# Fitting a nanobody to a charged surface of arsenate reductase

A polar protein surface is already well served by water, so a binder must replace the hydrogen bonds it displaces and find partners for the charges it buries. This site on arsenate reductase from Gammaproteobacteria posed that problem, with acidic, basic and a few nonpolar side chains spread over loops and helices.

Target sequence: MKPTLYGIKNCDTVRRARKDLAERGVDYRFHDFRAEGIEPTTISGWVDMLGIDQVLNRRGTTWRKLGQQVQDPTDVSALIALMAEHPSLIKRPVFQRDQQVQTGYPRAEAESRLAWFAGAEQPDSPPQQD

Starting nanobody (VHH): QVKLEESGGGLVQAGGSLRLSCAASGSTSRLSSMGWFRQAPGKEREFVADIFWSSGRTYYADSVKGRFTIYRDNYKNTVYLQMNSLKPEDTAVYYCNADDDANYRSYWGQGTQVTVSS

Structure prediction before any mutation:
């Protein structure tokens, strides 16, 4: 199965991840949130796997503006709908390989994340396989 | 980078109207939203209105709902703030704001003074 990287094409962190993947020769699909949109059901799946705090990006002015108007942080359905409408509210990039997903691309984890995305086994124990 | 040029401020009687405009130039393809903040003397800068570029959705501070309307030019990187039923408490320097929120960058204009006299 070909892994998928999700992000915003003009985001500098996403551009860095794509450059690093290309240099490694990784065969993957890029999904641009702004060009292709993103379905709430896809975001819901990420939230089910990682929890809302690992998916929802509360950094930046979009959250400051819209968070004041959606005041219930426990209403996950409303937060998912908001992320689908405003993809900068999703922590990016999203690396998805089979039934596993990781958000972000911090420098300290970059090498292990690229290796895992390319097909190597994760350094941590993998989730129960089905 | 992005440059913002505001215009349309001035002195107006209470109950009157003004229209502010803000033109963005430079690297504008990354912008996610444009909008307005204001700062009255001795107060912190506060949100007024915003329009999101892709969806066209608008958001307003409670204090201006029903009186102010933000809208964009369909063919230019320009936003307008129509301010009706102005009150003395609307007196402030109004700042255009544009965000490249994917990269956590905000751009600000130099501000335009709006003064509402009673």
């Amino acid at each position: 199965m070909k892994p998928t990287l999700y992000g915003i094409k003009n985001c500098d962190t996403v551009r860095r991840a794509r450059k690093d993947l290309a240099e490694r020769g990784v065969d993957y699909r890029f999904h641009d949130f702004r060009a292709e949109g993103i379905e709430p059901t896809t975001i819901s799946g990420w939230v089910d796997m990682l929890g809302i705090d690992q998916v929802l990006n509360r950094r930046g002015t979009t959250w400051r503006k819209l968070g004041q108007q959606v005041q219930d942080p426990t209403d996950v359905s409303a937060l998912i709908a908001l992320m689908a409408e405003h993809p900068s509210l999703i922590k990016r990039p999203v690396f998805q390989r089979d039934q596993q997903v990781q958000t972000g691309y911090p420098r300290a984890e970059a090498e292990s994340r690229l290796a895992w995305f390319a097909g190597a086994e994760q350094p941590d124990s993998p989730p129960q396989q089905d | 980078q992005v440059k913002l040029e505001e215009s349309g401020g001035g002195l107006v009687q209470a109950g009157g109207s003004l229209r502010l405009s803000c033109a963005a130039s430079g690297s504008t393809s990354r912008l996610s939203s444009m909008g307005w903040f204001r700062q009255a003397p001795g107060k912190e800068r506060e949100f007024v209105a915003d329009i999101f570029w892709s969806s066209g959705r608008t958001y307003y501070a409670d204090s201006v709902k029903g009186r102010f309307t933000i809208y964009r030019d369909n063919y230019k990187n320009t936003v307008y703030l129509q301010m009706n039923s102005l009150k003395p408490e609307d007196t402030a320097v109004y700042y255009c704001n544009a965000d490249d929120d994917a990269n956590y960058r905000s751009y600000w204009g130099q501000g335009t003074q709006v003064t509402v006299s009673s």

All structures and outcomes here were computed, and none was checked by experiment. Each mutant was made from, and compared with, the best design so far, called the template. Mutations were always in the binder, and numbering is sequential along each chain.

## The CDR1 edge and the central loops

The first mutant changed Arg30 to Asn in CDR1, where the arginine formed a salt bridge with target Asp12 but lay near the like charge of Arg15. Predicted affinity was essentially unchanged, and the template stayed. Asn30 packed and hydrogen-bonded against target Asn10, perhaps an even trade.

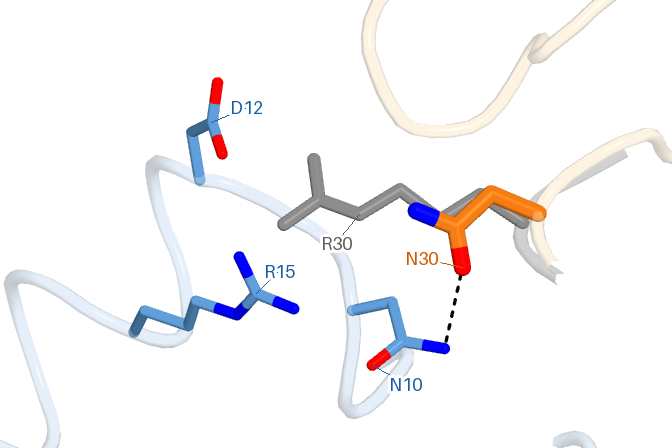
Arg30 to Asn, with the old side chain gray, the new one orange, and target Asn10, Asp12 and Arg15 blue. The close-ups each come from a single predicted structure, whose polar contacts are dashed; the text goes by what most predictions agree on, which may be fewer bonds.

Tyr104 to Asp replaced a CDR3 residue that hydrogen-bonded to target Asn57 and lay against Asn57, Arg59 and Gly60. Predicted affinity increased, and this mutant became the template. Asp104 kept the hydrogen bond and the Gly60 contact and formed a salt bridge with target Arg92, while binder Asp101 gained one with target Arg34. Charge pairing probably outweighed the lost packing.

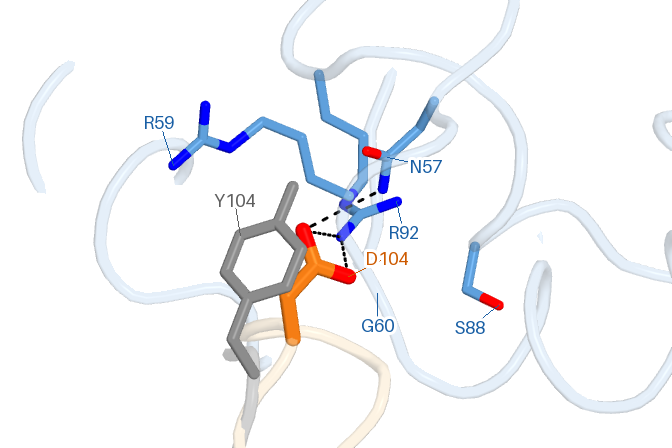
Tyr104 to Asp beside target Asn57, Arg59, Gly60 and Arg92.

Asp50 to Val, Asp101 to Asn and Ser106 to Ala came together. Asp50 had paired with target Lys65, Asp101 had bonded to Arg34 and Ser88, and Ser106 had grazed Thr61 and Arg64. The combination was predicted to improve binding, and all three mutations entered the template. Val50 still lay against Lys65, Asn101 hydrogen-bonded to Arg34, and Ala106 brushed Thr61. Two salt bridges had gone, so burying those carboxylates may have cost more than it returned, though no single mutation could be credited.

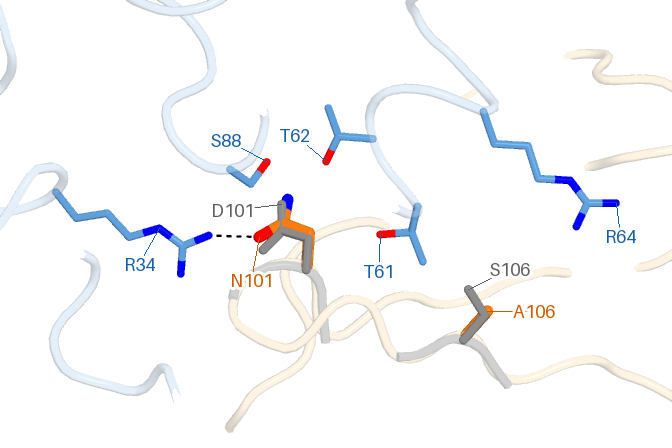
Asp101 to Asn and Ser106 to Ala near target Arg34, Thr61, Arg64 and Ser88.

## The face formed by CDR2 and CDR3

The next mutant combined Arg57 to His, Asn97 to Tyr and Asn101 to Asp. Arg57 had paired with target Glu85, and the asparagines had hydrogen-bonded to target Lys65 and Arg34, respectively. It was a far poorer predicted binder. His57 scarcely reached Glu85, and Tyr97 only rested against Lys65. Those lost polar bonds may have mattered, and the restored salt bridge from Asp101 to Arg34 did not rescue the mutant.

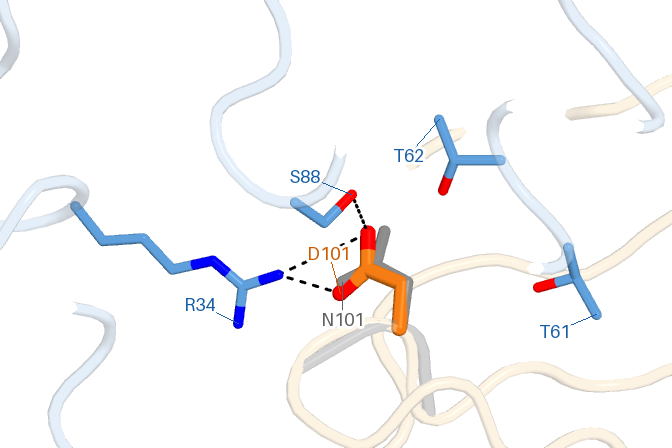
Asn101 to Asp among target Arg34, Thr61, Thr62 and Ser88.

Val50 to Leu, Tyr59 to Lys and Asn103 to Arg spanned the site. Val50 had touched target Lys65; Tyr59 had contacted Leu66, Gln69, Glu85 and His86; and Asn103 had hydrogen-bonded to the target backbone at Asn10 and Asp12. Predicted affinity decreased sharply. No reliable complex emerged, leaving the cause unresolved.

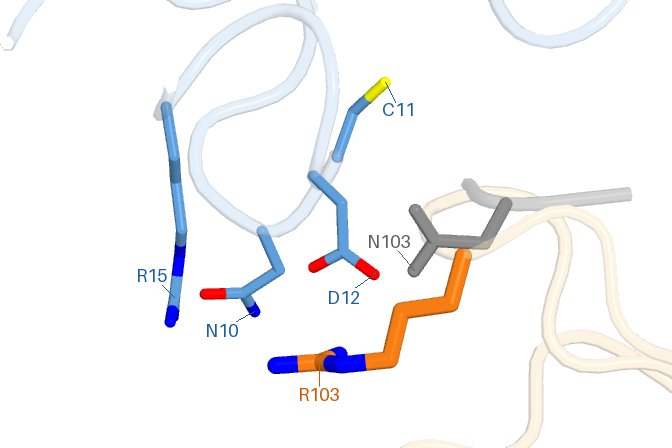
Asn103 to Arg, laid onto the template's pose, near target Asn10, Cys11, Asp12 and Arg15.

Another mutant carried Asp99 to Pro, Ala102 to Lys and Ala106 to Met. Asp99 had paired with target Lys65 and rested on Thr61, which Ala106 also grazed, while Ala102 sat against target Ile8, Asn10 and Cys11. The set was predicted to be very harmful, and the binder could not be placed with confidence. A lost charge pair, a distorted loop or crowding could each have contributed.

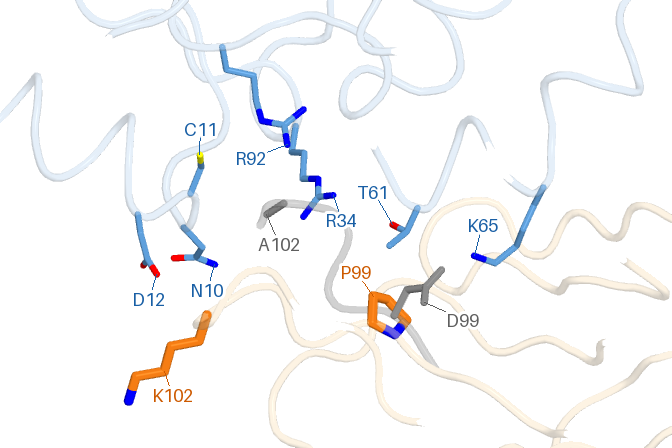
Ala102 to Lys and Asp99 to Pro, laid onto the template's pose, with target Asn10, Cys11, Thr61 and Lys65.

Trp53 to Leu altered a CDR2 residue with no lasting target contact. It was predicted to be harmless but brought no gain and was not kept. Leucine found no steady partner either, suggesting that this position lay outside the working interface.

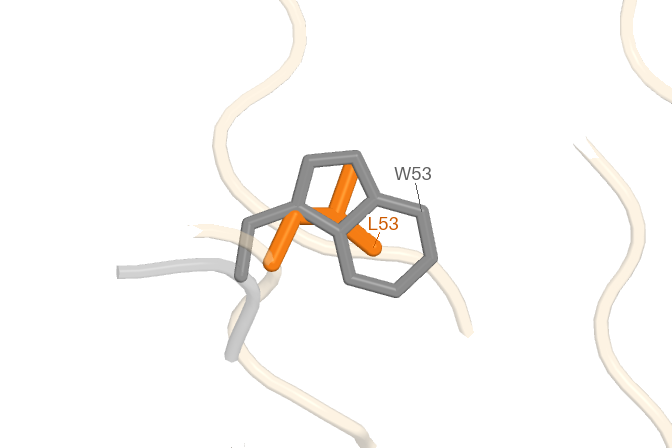
Trp53 to Leu, with no target residue close enough to be drawn.

Arg30 to Ser, Phe52 to Tyr and Asp104 to Leu followed. In the template, Arg30 bonded to target Asn10 and Asp12, Phe52 lay against Leu66 and His86, and Asp104 engaged Asn57, Gly60, Arg92 and the Thr61 backbone. Together the mutations were expected to reduce affinity greatly. Without a trustworthy pose, the damage could not be assigned to any one of them.

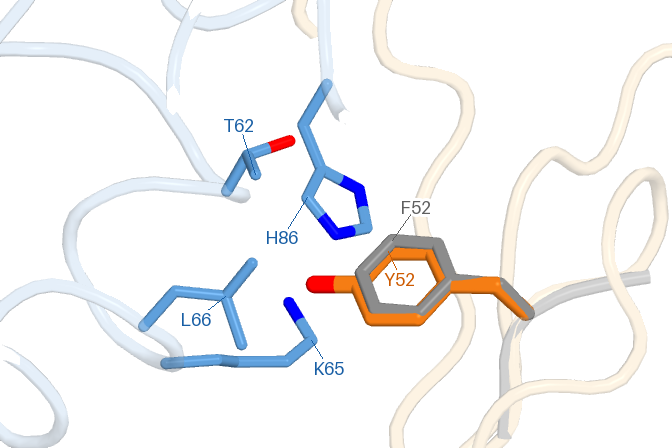
Phe52 to Tyr, laid onto the template's pose, beside target Thr62, Lys65, Leu66 and His86.

Phe52 to Asn alone removed the ring that met target Leu66 and His86. This was predicted to impair binding severely. Asn52 made no steady contact, and binder Tyr59 lost its packing against target Gln69. A short polar amide apparently could not cover this patch as a broad nonpolar ring did.

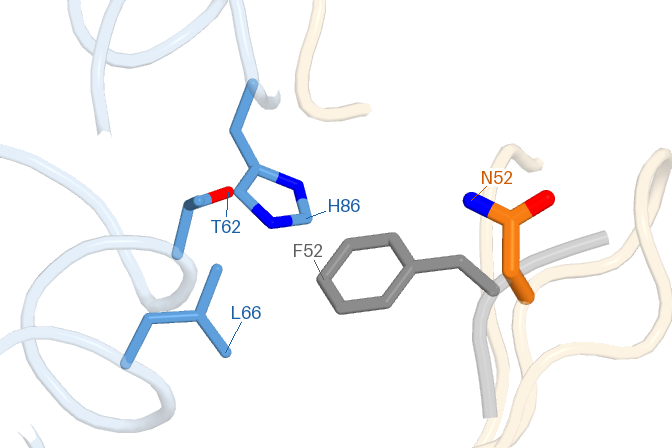
Phe52 to Asn near target Thr62, Leu66 and His86.

Asp104 to Gly deleted the side chain that paired with target Arg92 and hydrogen-bonded to Asn57 and the Thr61 backbone. Predicted affinity fell steeply. Glycine merely brushed Thr61, which suggested that aspartate's earlier advantage over tyrosine came from its carboxylate more than its smaller size.

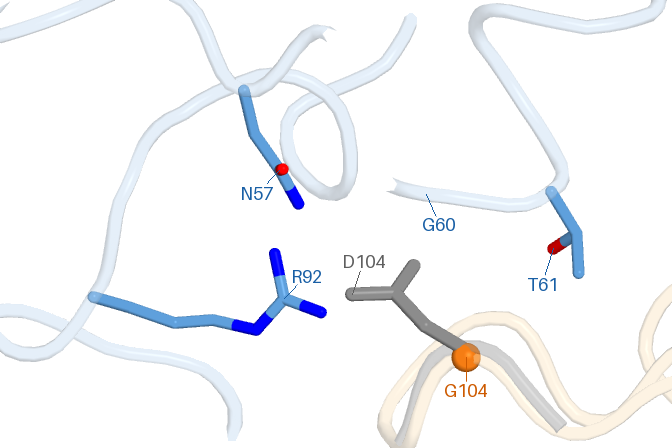
Asp104 to Gly with target Asn57, Gly60, Thr61 and Arg92.

## Around target Asp12 and Arg34

Ser32 to Glu, Arg57 to Lys and Asn103 to Asp were combined. Ser32 had grazed target Arg34, Arg57 had paired with Glu85, and Asn103 had bonded to the backbone of Asn10 and Asp12. The result was a poorer predicted binder, even though Glu32 gained a salt bridge with Arg34 and Lys57 kept the one with Glu85. Asp103 put negative charge beside target Asp12, which also lost its pairing with binder Arg30, so repulsion was a plausible contributor.

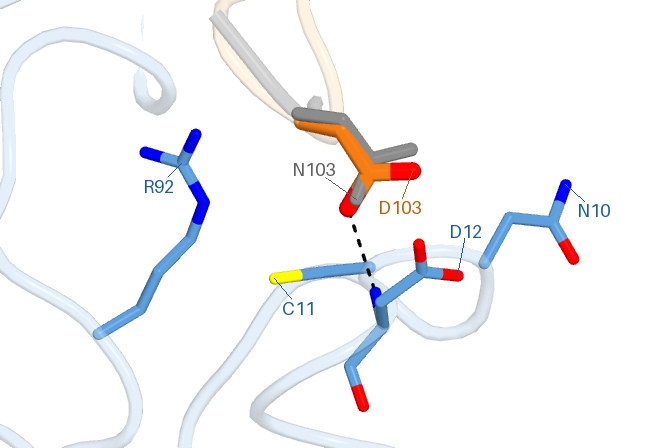
Asn103 to Asp beside target Asn10, Cys11, Asp12 and Arg92.

Arg30 to Ile, Asn101 to Leu and Ala102 to Asp altered the same region. Arg30 had held target Asn10 and Asp12, Asn101 had met Arg34 and Ser88, and Ala102 had nestled against Ile8, Asn10 and Cys11. A large decrease in predicted affinity followed. Ile30 had no steady partner, Leu101 kept only its backbone bond to target Arg92, and Asp102 paired with Arg34 but left Cys11. The new salt bridge apparently could not offset the combined losses.

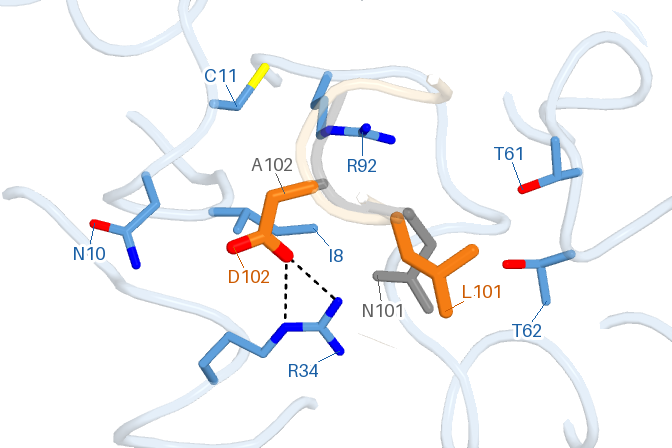
Ala102 to Asp and Asn101 to Leu among target Ile8, Asn10, Cys11, Arg34 and Arg92.

## From target Lys65 across to Arg34

Asp99 to Trp replaced the acid that rested on target Thr61 and paired with Lys65. It was predicted to be strongly harmful. No dependable pose was found, and either the added bulk or the missing charge could have been responsible.

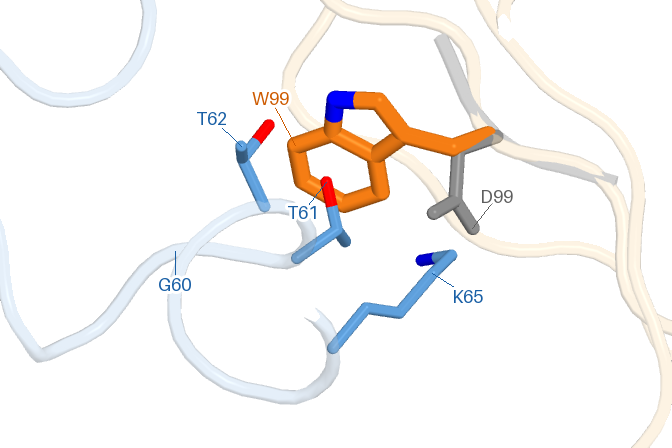
Asp99 to Trp, laid onto the template's pose, near target Gly60, Thr61, Thr62 and Lys65.

Ser32 to Pro changed a CDR1 residue in only glancing contact with target Arg34. The mutation was expected to reduce affinity. Proline touched Arg34 just as lightly, but binder Arg30 lost its salt bridge with target Asp12, possibly because the rigid ring reshaped the loop.

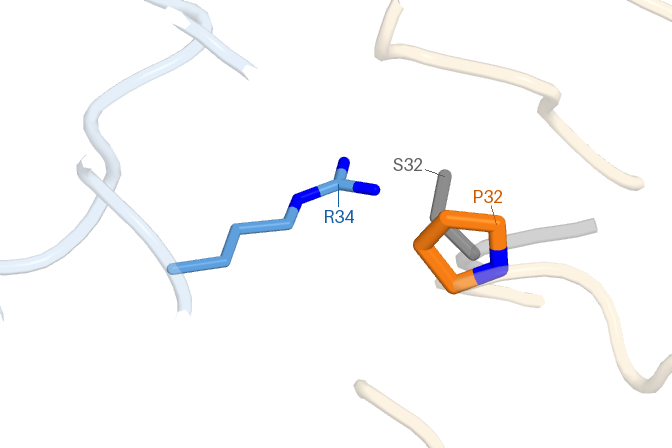
Ser32 to Pro beside target Arg34.

Phe52 to Leu, Asp99 to Ser and Asp104 to Phe replaced the ring against target Leu66 and His86 and the acids paired with target Lys65 and Arg92. This mutant was a much poorer predicted binder. Its placement was uncertain, perhaps because several anchors had changed at once.

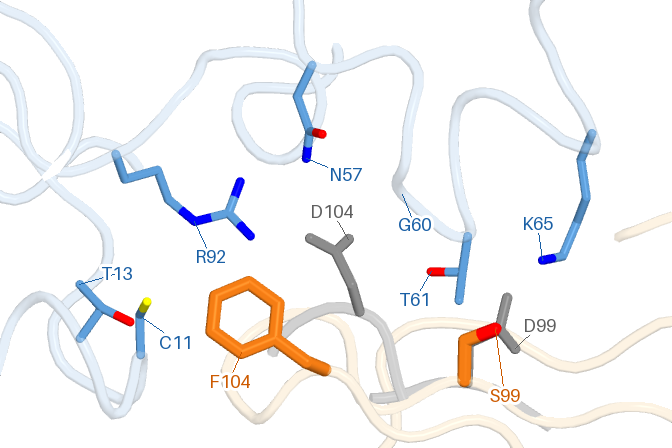
Asp104 to Phe and Asp99 to Ser, laid onto the template's pose, with target Asn57, Thr61, Lys65 and Arg92.

Asp99 to Ser was then made alone, at the contact with target Thr61 and Lys65. Predicted affinity decreased greatly. Serine hydrogen-bonded to both residues, but the salt bridge was gone, and binder Asn101 traded target Arg34 and Ser88 for Thr62. Neutral hydrogen bonds seemed an inadequate substitute for the charge.

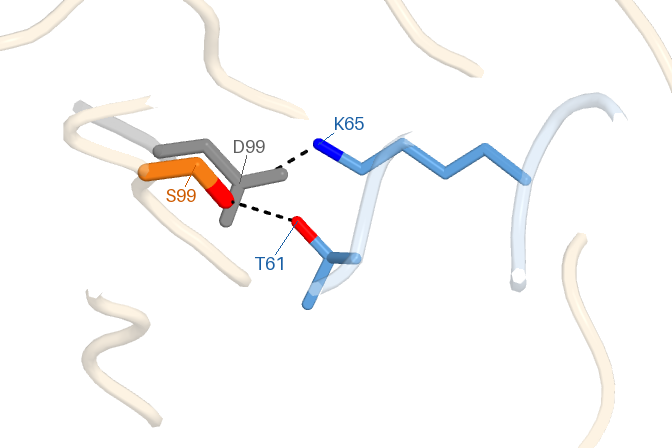
Asp99 to Ser with target Thr61 and Lys65.

Asn101 to Ile exchanged the amide that hydrogen-bonded to target Arg34 and lay against Ser88 for a branched hydrocarbon. It was predicted to impair binding substantially. Ile101 packed against target Ile8 and Arg34 but lost the hydrogen bonds to Arg34 and, through its backbone, to Arg92. Nonpolar contact probably could not repay those losses.

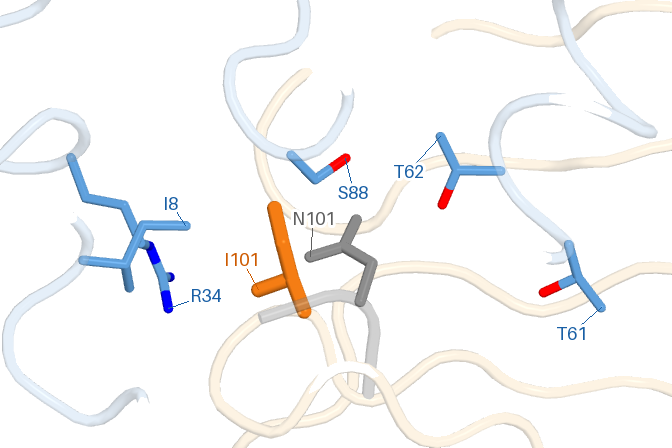
Asn101 to Ile among target Ile8, Arg34, Thr62 and Ser88.

Asp99 to Met put a flexible, neutral chain in place of the acid at target Thr61 and Lys65. It was expected to reduce affinity sharply, and no convincing complex was modelled. Serine, methionine and tryptophan differ widely in size, so their shared lack of charge was the simplest explanation.

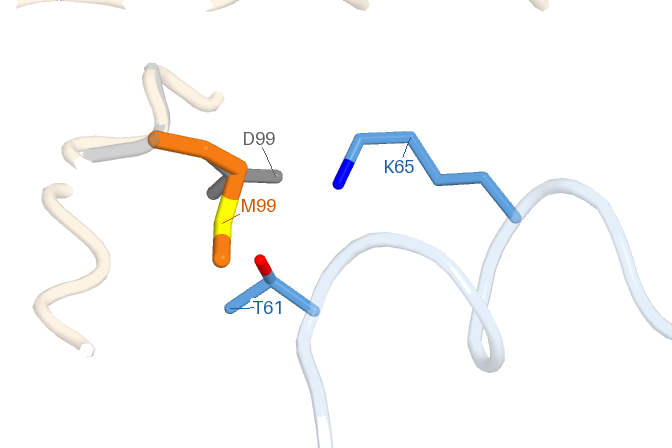
Asp99 to Met, laid onto the template's pose, beside target Thr61 and Lys65.

## The whole interface

The best design carried Asp50 to Val, Asp101 to Asn, Tyr104 to Asp and Ser106 to Ala. It was a far better predicted binder than the starting nanobody, and its interface was modelled with confidence.

Final sequence: QVKLEESGGGLVQAGGSLRLSCAASGSTSRLSSMGWFRQAPGKEREFVAVIFWSSGRTYYADSVKGRFTIYRDNYKNTVYLQMNSLKPEDTAVYYCNADDNANDRAYWGQGTQVTVSS

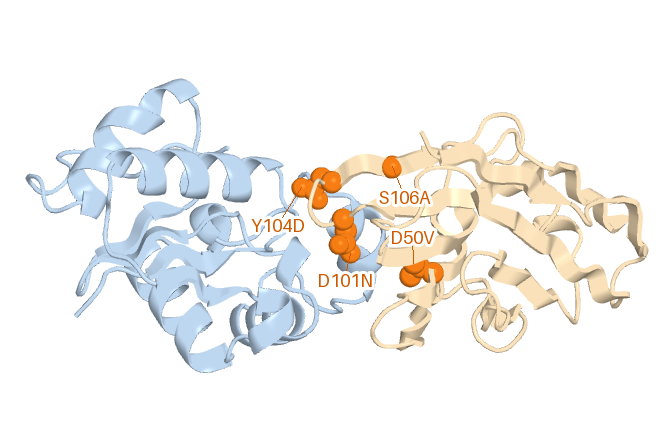
The final complex, with the target pale blue, the binder pale orange, and side chains that differ from the start as orange spheres.

The predictions favored acids at binder positions 99 and 104, facing target Lys65 and Arg92, a phenyl ring at 52 against target Leu66 and His86, and a small polar side chain at 101 near target Arg34. Single mutations supported each of these preferences. Evidence for Val50, Arg57, Tyr59, Asn97, a compact Ala102 and a neutral Asn103 was weaker, because those positions changed only in combinations. Position 53 tolerated leucine, and position 30 tolerated asparagine.

The predictions disfavored removing either anchoring acid, a short polar residue at 52, a hydrocarbon at 101, proline at 32 and, less certainly, an acid beside target Asp12. Extra salt bridges did not reliably raise predicted affinity. The favored binder paired selected charges and surrounded them with neutral hydrogen bonds and close nonpolar packing.